The target is a bacterial acylphosphatase.

Target sequence: MTVERKRAQIRIAGKVQGVFFRASAREQARARNLGGWVRNNPDGTVEAVLEGPADDVEEVVEWAHHGPKAAQVDDIDVQWMDPKGDVQTFEVRR

Starting minibinder: MRRRSGREERRERLERRLRRELRFFKRLFKEKGVGVAFLSALAILVDPATRRLMIEHLRRKGFTRRQARRFYELFIEARRNGLMDLVEELFE

Structure prediction before any mutation:
């Protein structure tokens, strides 16, 4: 049986920088062997790309609606797209 | 050449000091298996419970009492100054 794969690009707004969002997202993604990246944007948002088995990507996107306990997520924009196969590990970007 | 305010200079010195001191803990956190979830949960606490919980957790992970106390001091200093991204770098 083949596993459906998905890619999400998300942008998270609120009190989301300085609250371990990037490190927590990396932990969530690596626990599920997802590829992608996460970064702090200059506008105060956190942006991430997640790619892998559809259920696993969906679980991390669901987690991102709350984030780590110190975060206050005011809004999240989720763009679903076809997998590209261009991310093999999950990294924090600058 | 633009003159920086005294506040900007103090913040930059603080950032450099905190990075230097936290660098020691980056290897320890990796070696002892300290996870980001624990620190994230503690970031919302503001009282003596934070100190006790952090010291107890780090001690269970194999930190000495001195190491655990020192990390708590750095954690609180970073939090008070809006520099928690420096603590987050331990997990990069």
């Amino acid at each position: 049986m083949t596993v459906e794969r998905k890619r999400a690009q998300i942008r998270i707004a609120g009190k989301v920088q300085g609250v371990f969002f990037r490190a927590s997202a990396r932990e969530q993604a690596r626990a599920r062997n997802l590829g992608g990246w996460v970064r702090n944007n200059p506008d105060g948002t956190v942006e991430a790309v997640l790619e892998g088995p559809a259920d696993d990507v969906e679980e991390v996107v669901e987690w991102a609606h709350h984030g780590p306990k110190a975060a206050q997520v005011d809004d999240i924009d989720v763009q679903w797209m076809d997998p590209k196969g261009d991310v093999q590990t999950f990294e924090v970007r600058r | 050449m633009r003159r920086r305010s005294g506040r900007e200079e103090r913040r930059e010195r603080l950032e450099r000091r905190l990075r230097r001191e936290l660098r020691f803990f980056k290897r320890l956190f990796k070696e002892k298996g300290v996870g980001v979830a624990f620190l994230s949960a503690l970031a919302i606490l503001v009282d003596p419970a934070t100190r006790r919980l952090m010291i107890e957790h780090l001690r269970r992970k194999g930190f000495t009492r001195r190491q655990a106390r020192r990390f708590y001091e750095l954690f609180i200093e970073a939090r008070r100054n809006g520099l928690m991204d420096l603590v987050e770098e331990l997990f990069e």

All structures and binding effects here are computed, not measured.

## Candidate 1

In the starting binder, the first parent, V36 rests against target F20, A23 and E27, and E89 pairs with target R94. What does V36->M/E89->P do?

Prediction: Computed binding goes down sharply, with no reliable placement. Proline may disrupt helix 5, or methionine may crowd the interface.

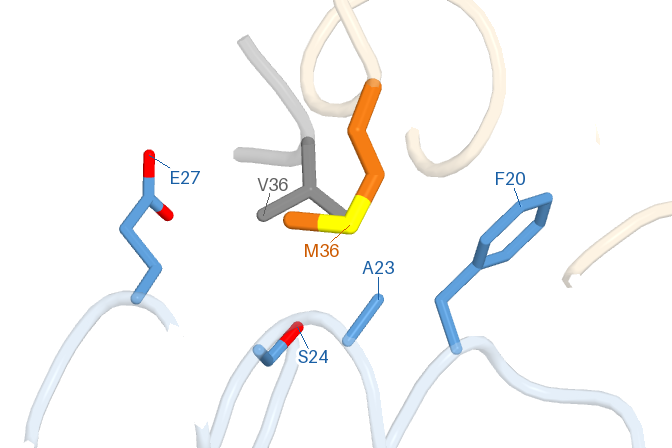
V36->M near target F20, A23, S24 and E27, with the old side chain gray, the new orange and target residues blue. Dashes in these pictures mark polar contacts in a single prediction; the description keeps to bonds found in a majority of the models.

## Candidate 2

The binder's terminal E92 forms salt bridges with target R22 and R94 and touches target V92. Does shortening it, E92->D, matter?

Prediction: Predicted binding is about unchanged, so the parent stays. D92 keeps only the R94 bridge, while binder D85 gains a hydrogen bond to target N40, perhaps compensating.

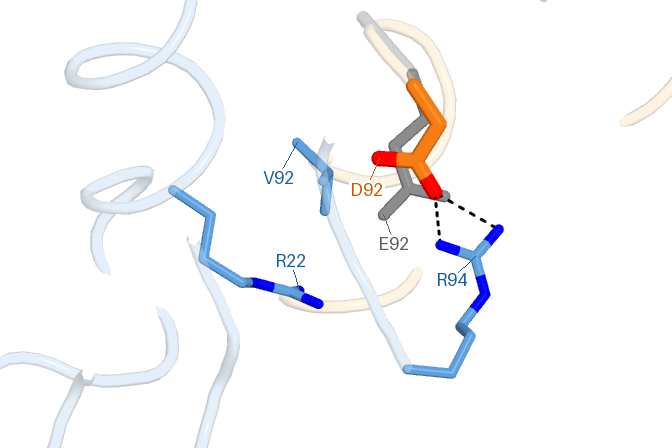
E92->D beside target R22, V92 and R94.

## Candidate 3

Binder I44, in helix 2, touches target A70; H57 and F75 have no lasting target contact. How does I44->K/H57->Y/F75->Y fare?

Prediction: The edits are predicted to diminish binding, and the complex is uncertain. Charging a nonpolar contact is one possible cause.

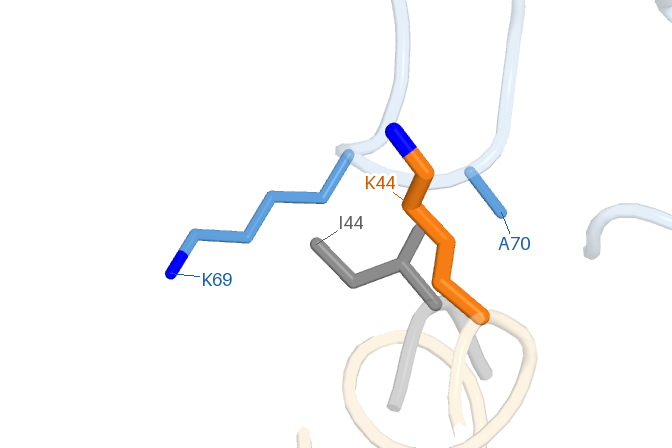
I44->K beside target K69 and A70.

## Candidate 4

Binder loop residue G35 grazes target E27, I44 meets target A70, and L86 has no regular target partner. What follows from G35->D/I44->K/L86->A?

Prediction: Predicted binding is much weaker, with no dependable arrangement. Lysine is again suspect, and aspartate may repel target E27, but neither is isolated.

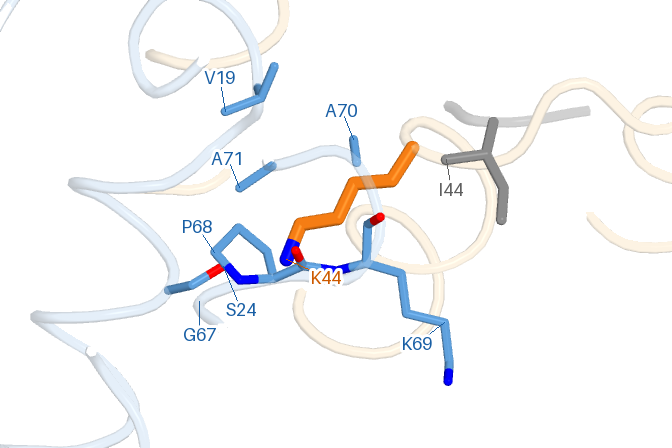
I44->K, laid onto the parent's pose, with target V19, S24 and G67 through A71.

## Candidate 5

Binder E88, in helix 5, contacts target F20, R22 and A23, hydrogen-bonds to the F21–A23 backbone and pairs with R22's charge. Binder F75 lacks lasting contact. What about F75->Y/E88->L?

Prediction: The predicted effect is strongly negative, and no clear complex emerges. E88 appears to cap the start of a target helix by accepting its backbone hydrogen bonds, which leucine cannot do.

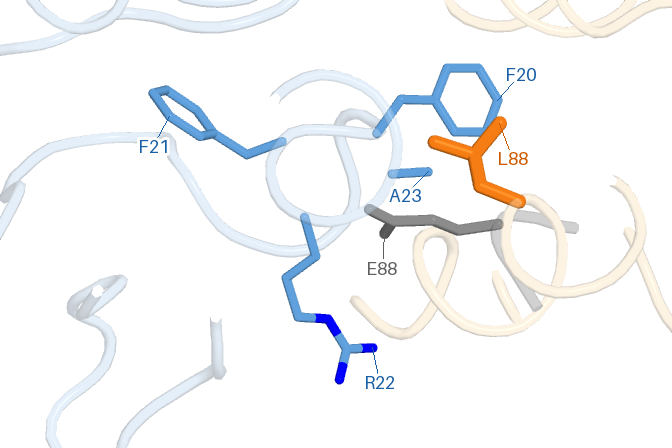
E88->L beside target F20, F21, R22 and A23.

## Candidate 6

Binder A37 brushes target E27, while S40 and M84 lie against target F20. How does A37->H/S40->L/M84->N compare?

Prediction: It comes out far behind in the prediction, without a settled position. Larger side chains may crowd helix 2's contact face, and asparagine probably covers F20 poorly.

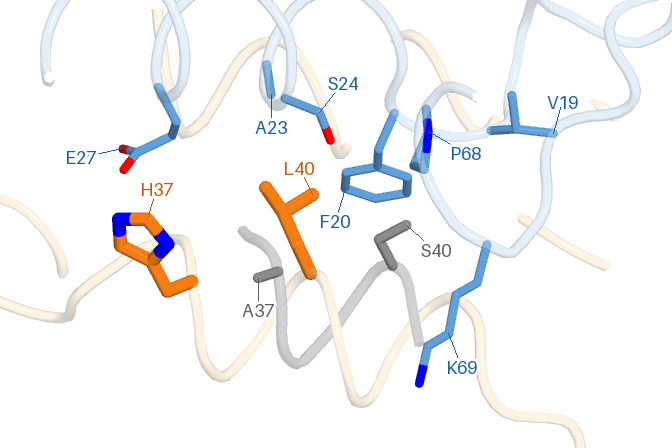
S40->L/A37->H near target F20, A23, S24, E27 and K69.

## Candidate 7

Binder L39 and S40 touch target F20, and binder E92 engages target R22, V92 and R94. What does L39->V/S40->G/E92->Q bring?

Prediction: Computed binding drops steeply, leaving the contacts uncertain. Valine and glycine may loosen helix 2 around F20, and neutral glutamine cannot form salt bridges.

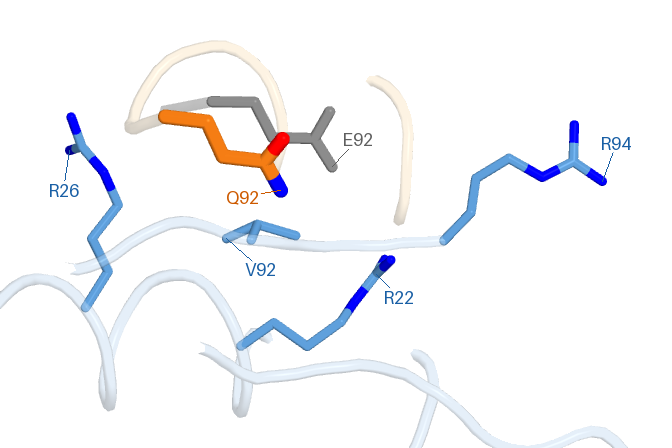
E92->Q near target R22, R26, V92 and R94.

## Candidate 8

In helix 5, binder D85 hydrogen-bonds to target G18's backbone and pairs with target R22; binder E89 pairs with target R94. What happens with D85->S/E89->K?

Prediction: Predicted binding is weaker. S85 loses its hold, K89 sits near the like-charged R94, and binder E88 trades backbone bonds at target F21 and R22 for V19 and F20. These target arginines seem to prefer acidic partners.

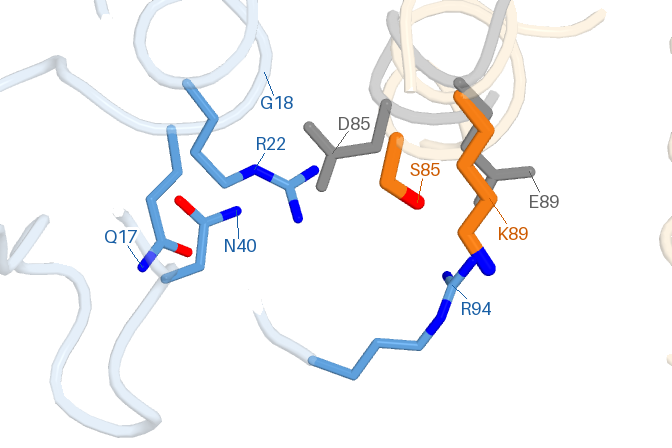
D85->S/E89->K near target Q17, G18, R22, N40 and R94.

## Candidate 9

Binder S40, in helix 2, sits against target F20. What does an aromatic ring do here, with S40->Y?

Prediction: This single edit is predicted to diminish binding greatly. No convincing fit remains, suggesting too little room for a bulky side chain.

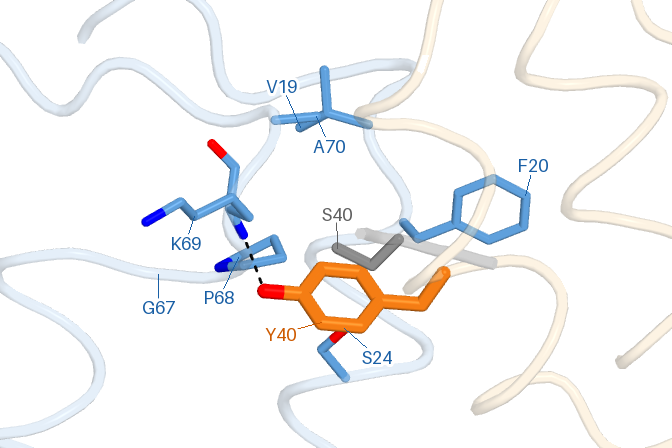
S40->Y among target V19, F20, S24 and G67 through A70.

## Candidate 10

Binder F91, in helix 5, touches target F20 and A23, and its backbone hydrogen-bonds to target R26. What does adding a hydroxyl, F91->Y, change?

Prediction: Predicted binding is stronger, and this candidate becomes the parent. Y91 keeps the A23 and R26 contacts but leaves F20. A more polar ring may suit the interface's edge, though no new contact explains the gain.

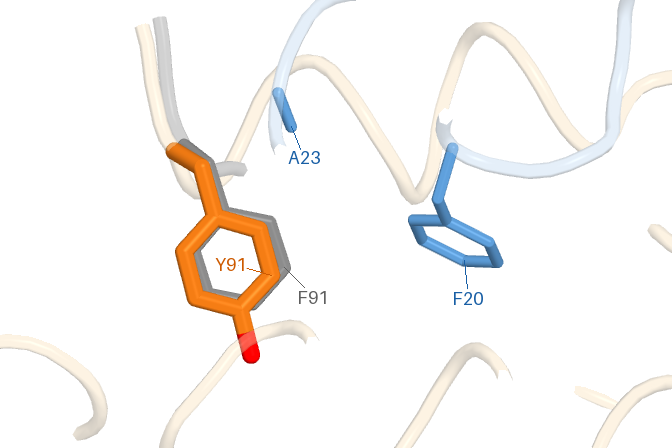
F91->Y beside target F20 and A23.

## Candidate 11

Binder R60, in helix 3, makes no persistent target contact. What is the effect of R60->K?

Prediction: Computed binding holds level, and the edit is not kept. Lysine preserves the charge and likewise finds no target partner, which probably explains the tie.

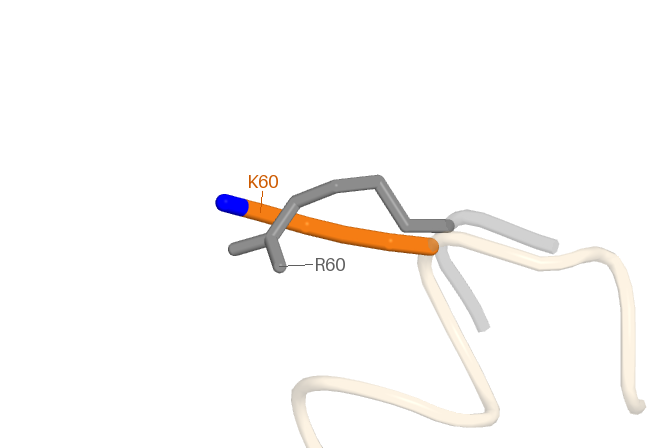
R60->K, with no target residue close enough to draw.

## Candidate 12

Binder E15, in helix 1, lacks lasting target contact, and A43, in helix 2, skims target F20 and A70. How does E15->K/A43->S fare?

Prediction: The predicted effect is roughly neutral, so the parent stands. S43 skims the same residues, apparently small enough to fit without adding anything.

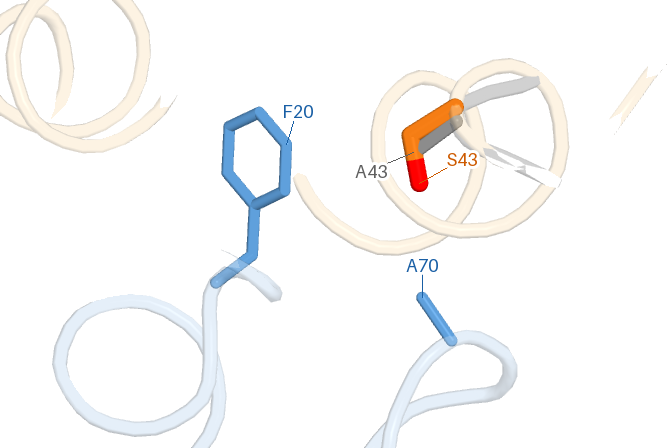
A43->S beside target F20 and A70.

## Candidate 13

In the current parent, binder E92 only touches target V92, while loop residue V46 and helix 3's K61 lack regular contacts. What comes of V46->P/K61->R/E92->I?

Prediction: Computed binding goes up, and all three edits carry forward. I92 still touches target V92, P46 and R61 remain unengaged, and binder V36 loses contact with target A23 and E27. Isoleucine may suit its nonpolar neighbor, or proline may stiffen the loop; the credit cannot be assigned.

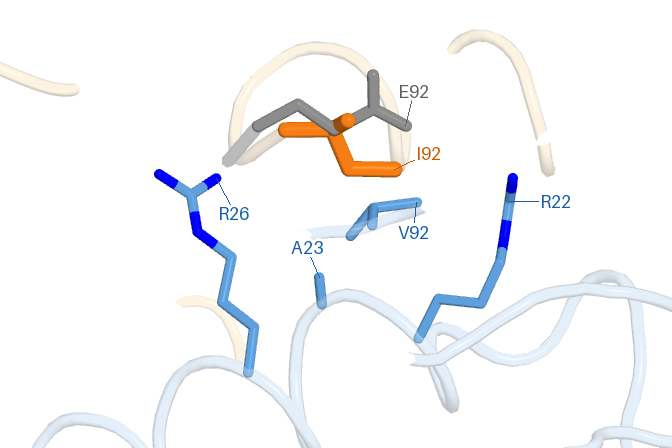
E92->I near target R22, A23, R26 and V92.

## Candidate 14

Binder V87 contacts target F20, E88 grips target F20 through A23, and E56 has no stable target partner. What does E56->R/V87->L/E88->D do?

Prediction: It falls far behind the parent in the prediction. L87 still meets F20, and R56 stays unengaged. D88 retains the salt bridge to target R22 but bonds to F20's backbone instead of F21–A23. Aspartate is probably too short to cap the helix.

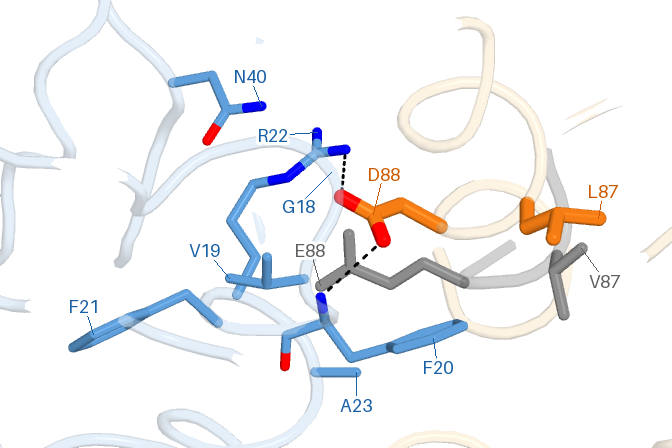
E88->D/V87->L near target G18 through A23 and N40.

## Candidate 15

Binder A43 now lightly touches target A70, and R60 still lacks a target partner. Does combining A43->S/R60->K matter?

Prediction: Predicted binding stays much the same, and neither edit is retained. S43 grazes target F20 and A70 while K60 adds no contact, suggesting again that these mild swaps are tolerated.

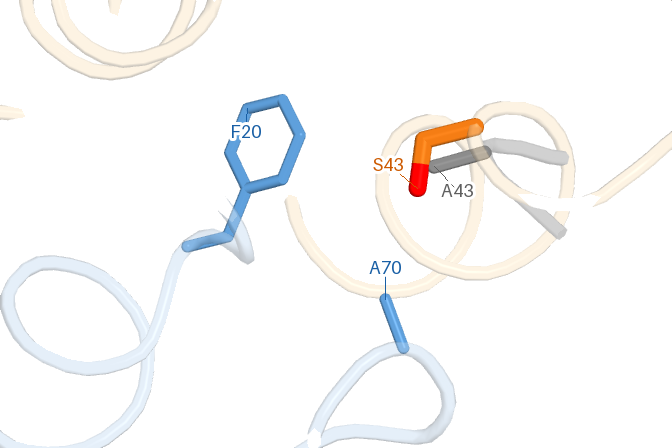
A43->S near target F20 and A70.

## Candidate 16

Neither binder E12, in helix 1, nor T50, in helix 3, consistently touches the target. What about E12->R/T50->V?

Prediction: The pair is predicted to boost binding and joins the parent. Neither new residue engages the target, so contacts do not explain the gain. An effect on the binder's own fold is possible.

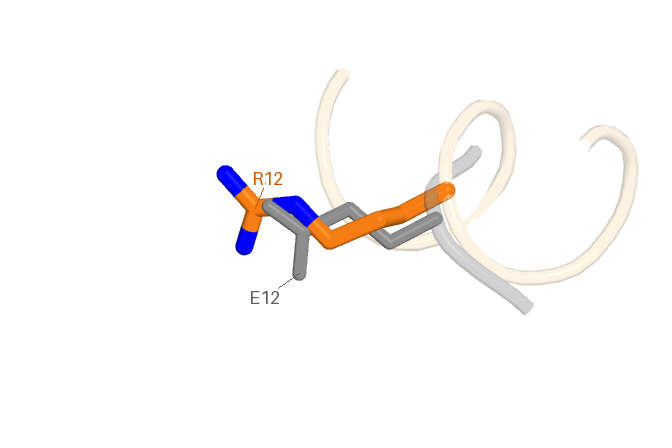
E12->R, with no target residue near enough to show.

## Candidate 17

Binder L39 meets target F20, A41 brushes target K69, and D85 bonds to target G18 and R22. How does L39->A/A41->T/D85->E compare?

Prediction: The predicted effect is negative. A39 and T41 keep those partners, but E85 trades both of its own for target N40. Binder S40 loses the hydrogen bonds it makes in the parent to the target K69 and A70 backbone, and binder M84 leaves G18. Added packing, binder V36 on target E27 and Y91 on target F20, apparently cannot offset these losses.

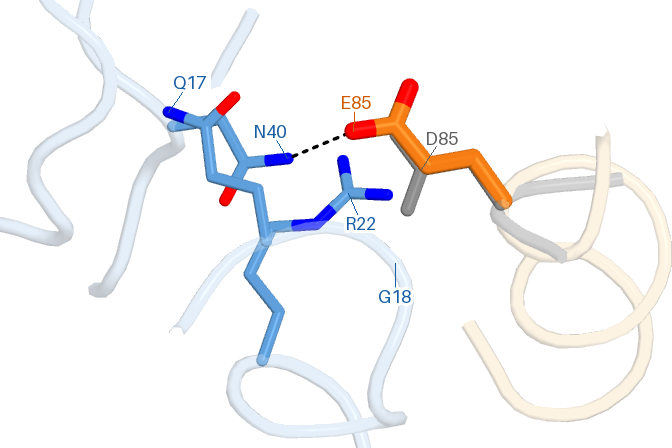
D85->E near target Q17, G18, R22 and N40.

## Candidate 18

Along binder helix 5, M84 covers target G18 and F20, D85 bonds to target G18 and R22, and E88 holds target F20 through A23. What follows from M84->I/D85->T/E88->D?

Prediction: Predicted binding is far weaker. I84 only grazes G18, T85 touches it without polar bonds, and D88 again shifts its backbone bonding to F20 while keeping the R22 bridge. Binder S40 loses its hydrogen bonds to the target. Binder V36, Y91 and I92 gain packing, but the disrupted polar network probably matters more.

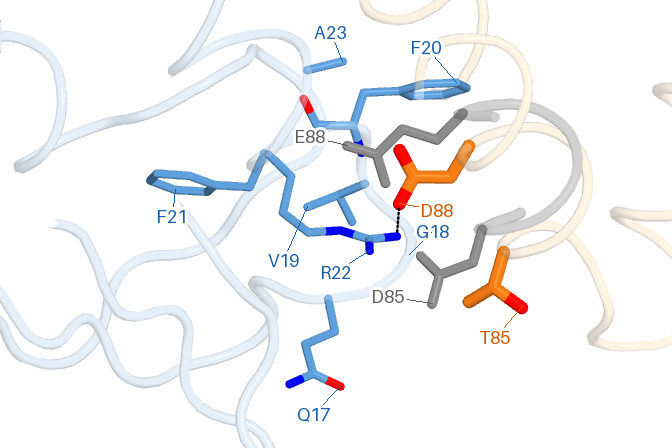
E88->D/D85->T beside target Q17 through A23.

## The resulting design

Candidate 16 is the overall best, with much stronger predicted binding than the start. It carries E12->R/V46->P/T50->V/K61->R/F91->Y/E92->I.

Final sequence: MRRRSGREERRRRLERRLRRELRFFKRLFKEKGVGVAFLSALAILPDPAVRRLMIEHLRRRGFTRRQARRFYELFIEARRNGLMDLVEELYI

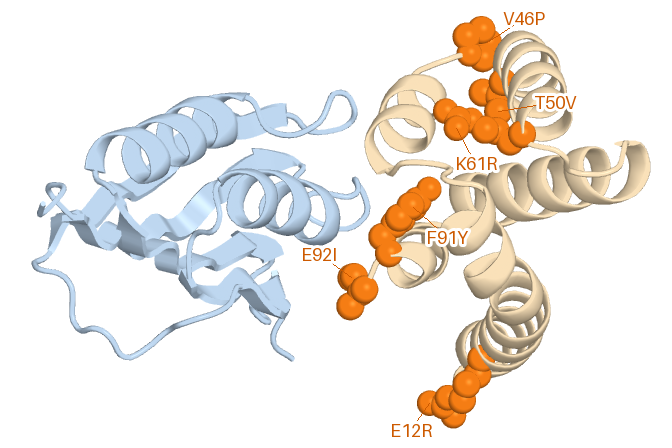
The whole final complex, target pale blue and binder pale orange, with side chains that differ from the start as orange spheres.

## What this target wants

The predictions favor a nonpolar cradle for target F20, built from binder V36, L39, M84 and V87, with I44 against target K69 and A70. At binder position 40 they favor a small serine, which fits beside F20 and hydrogen-bonds to the K69 and A70 backbone.

They also favor acids of particular lengths, both paired with target R22: binder E88 reaching the target's F21–A23 backbone, and binder D85 reaching target G18. Tyrosine is preferred to phenylalanine at binder position 91, and a nonpolar residue is accommodated at 92.

Most of these preferences are inferred from combined edits. With that caution, the predictions argue against bulk at binder position 40, lysine at 44, proline within helix 5, and removing or resizing the acids at 85 and 88.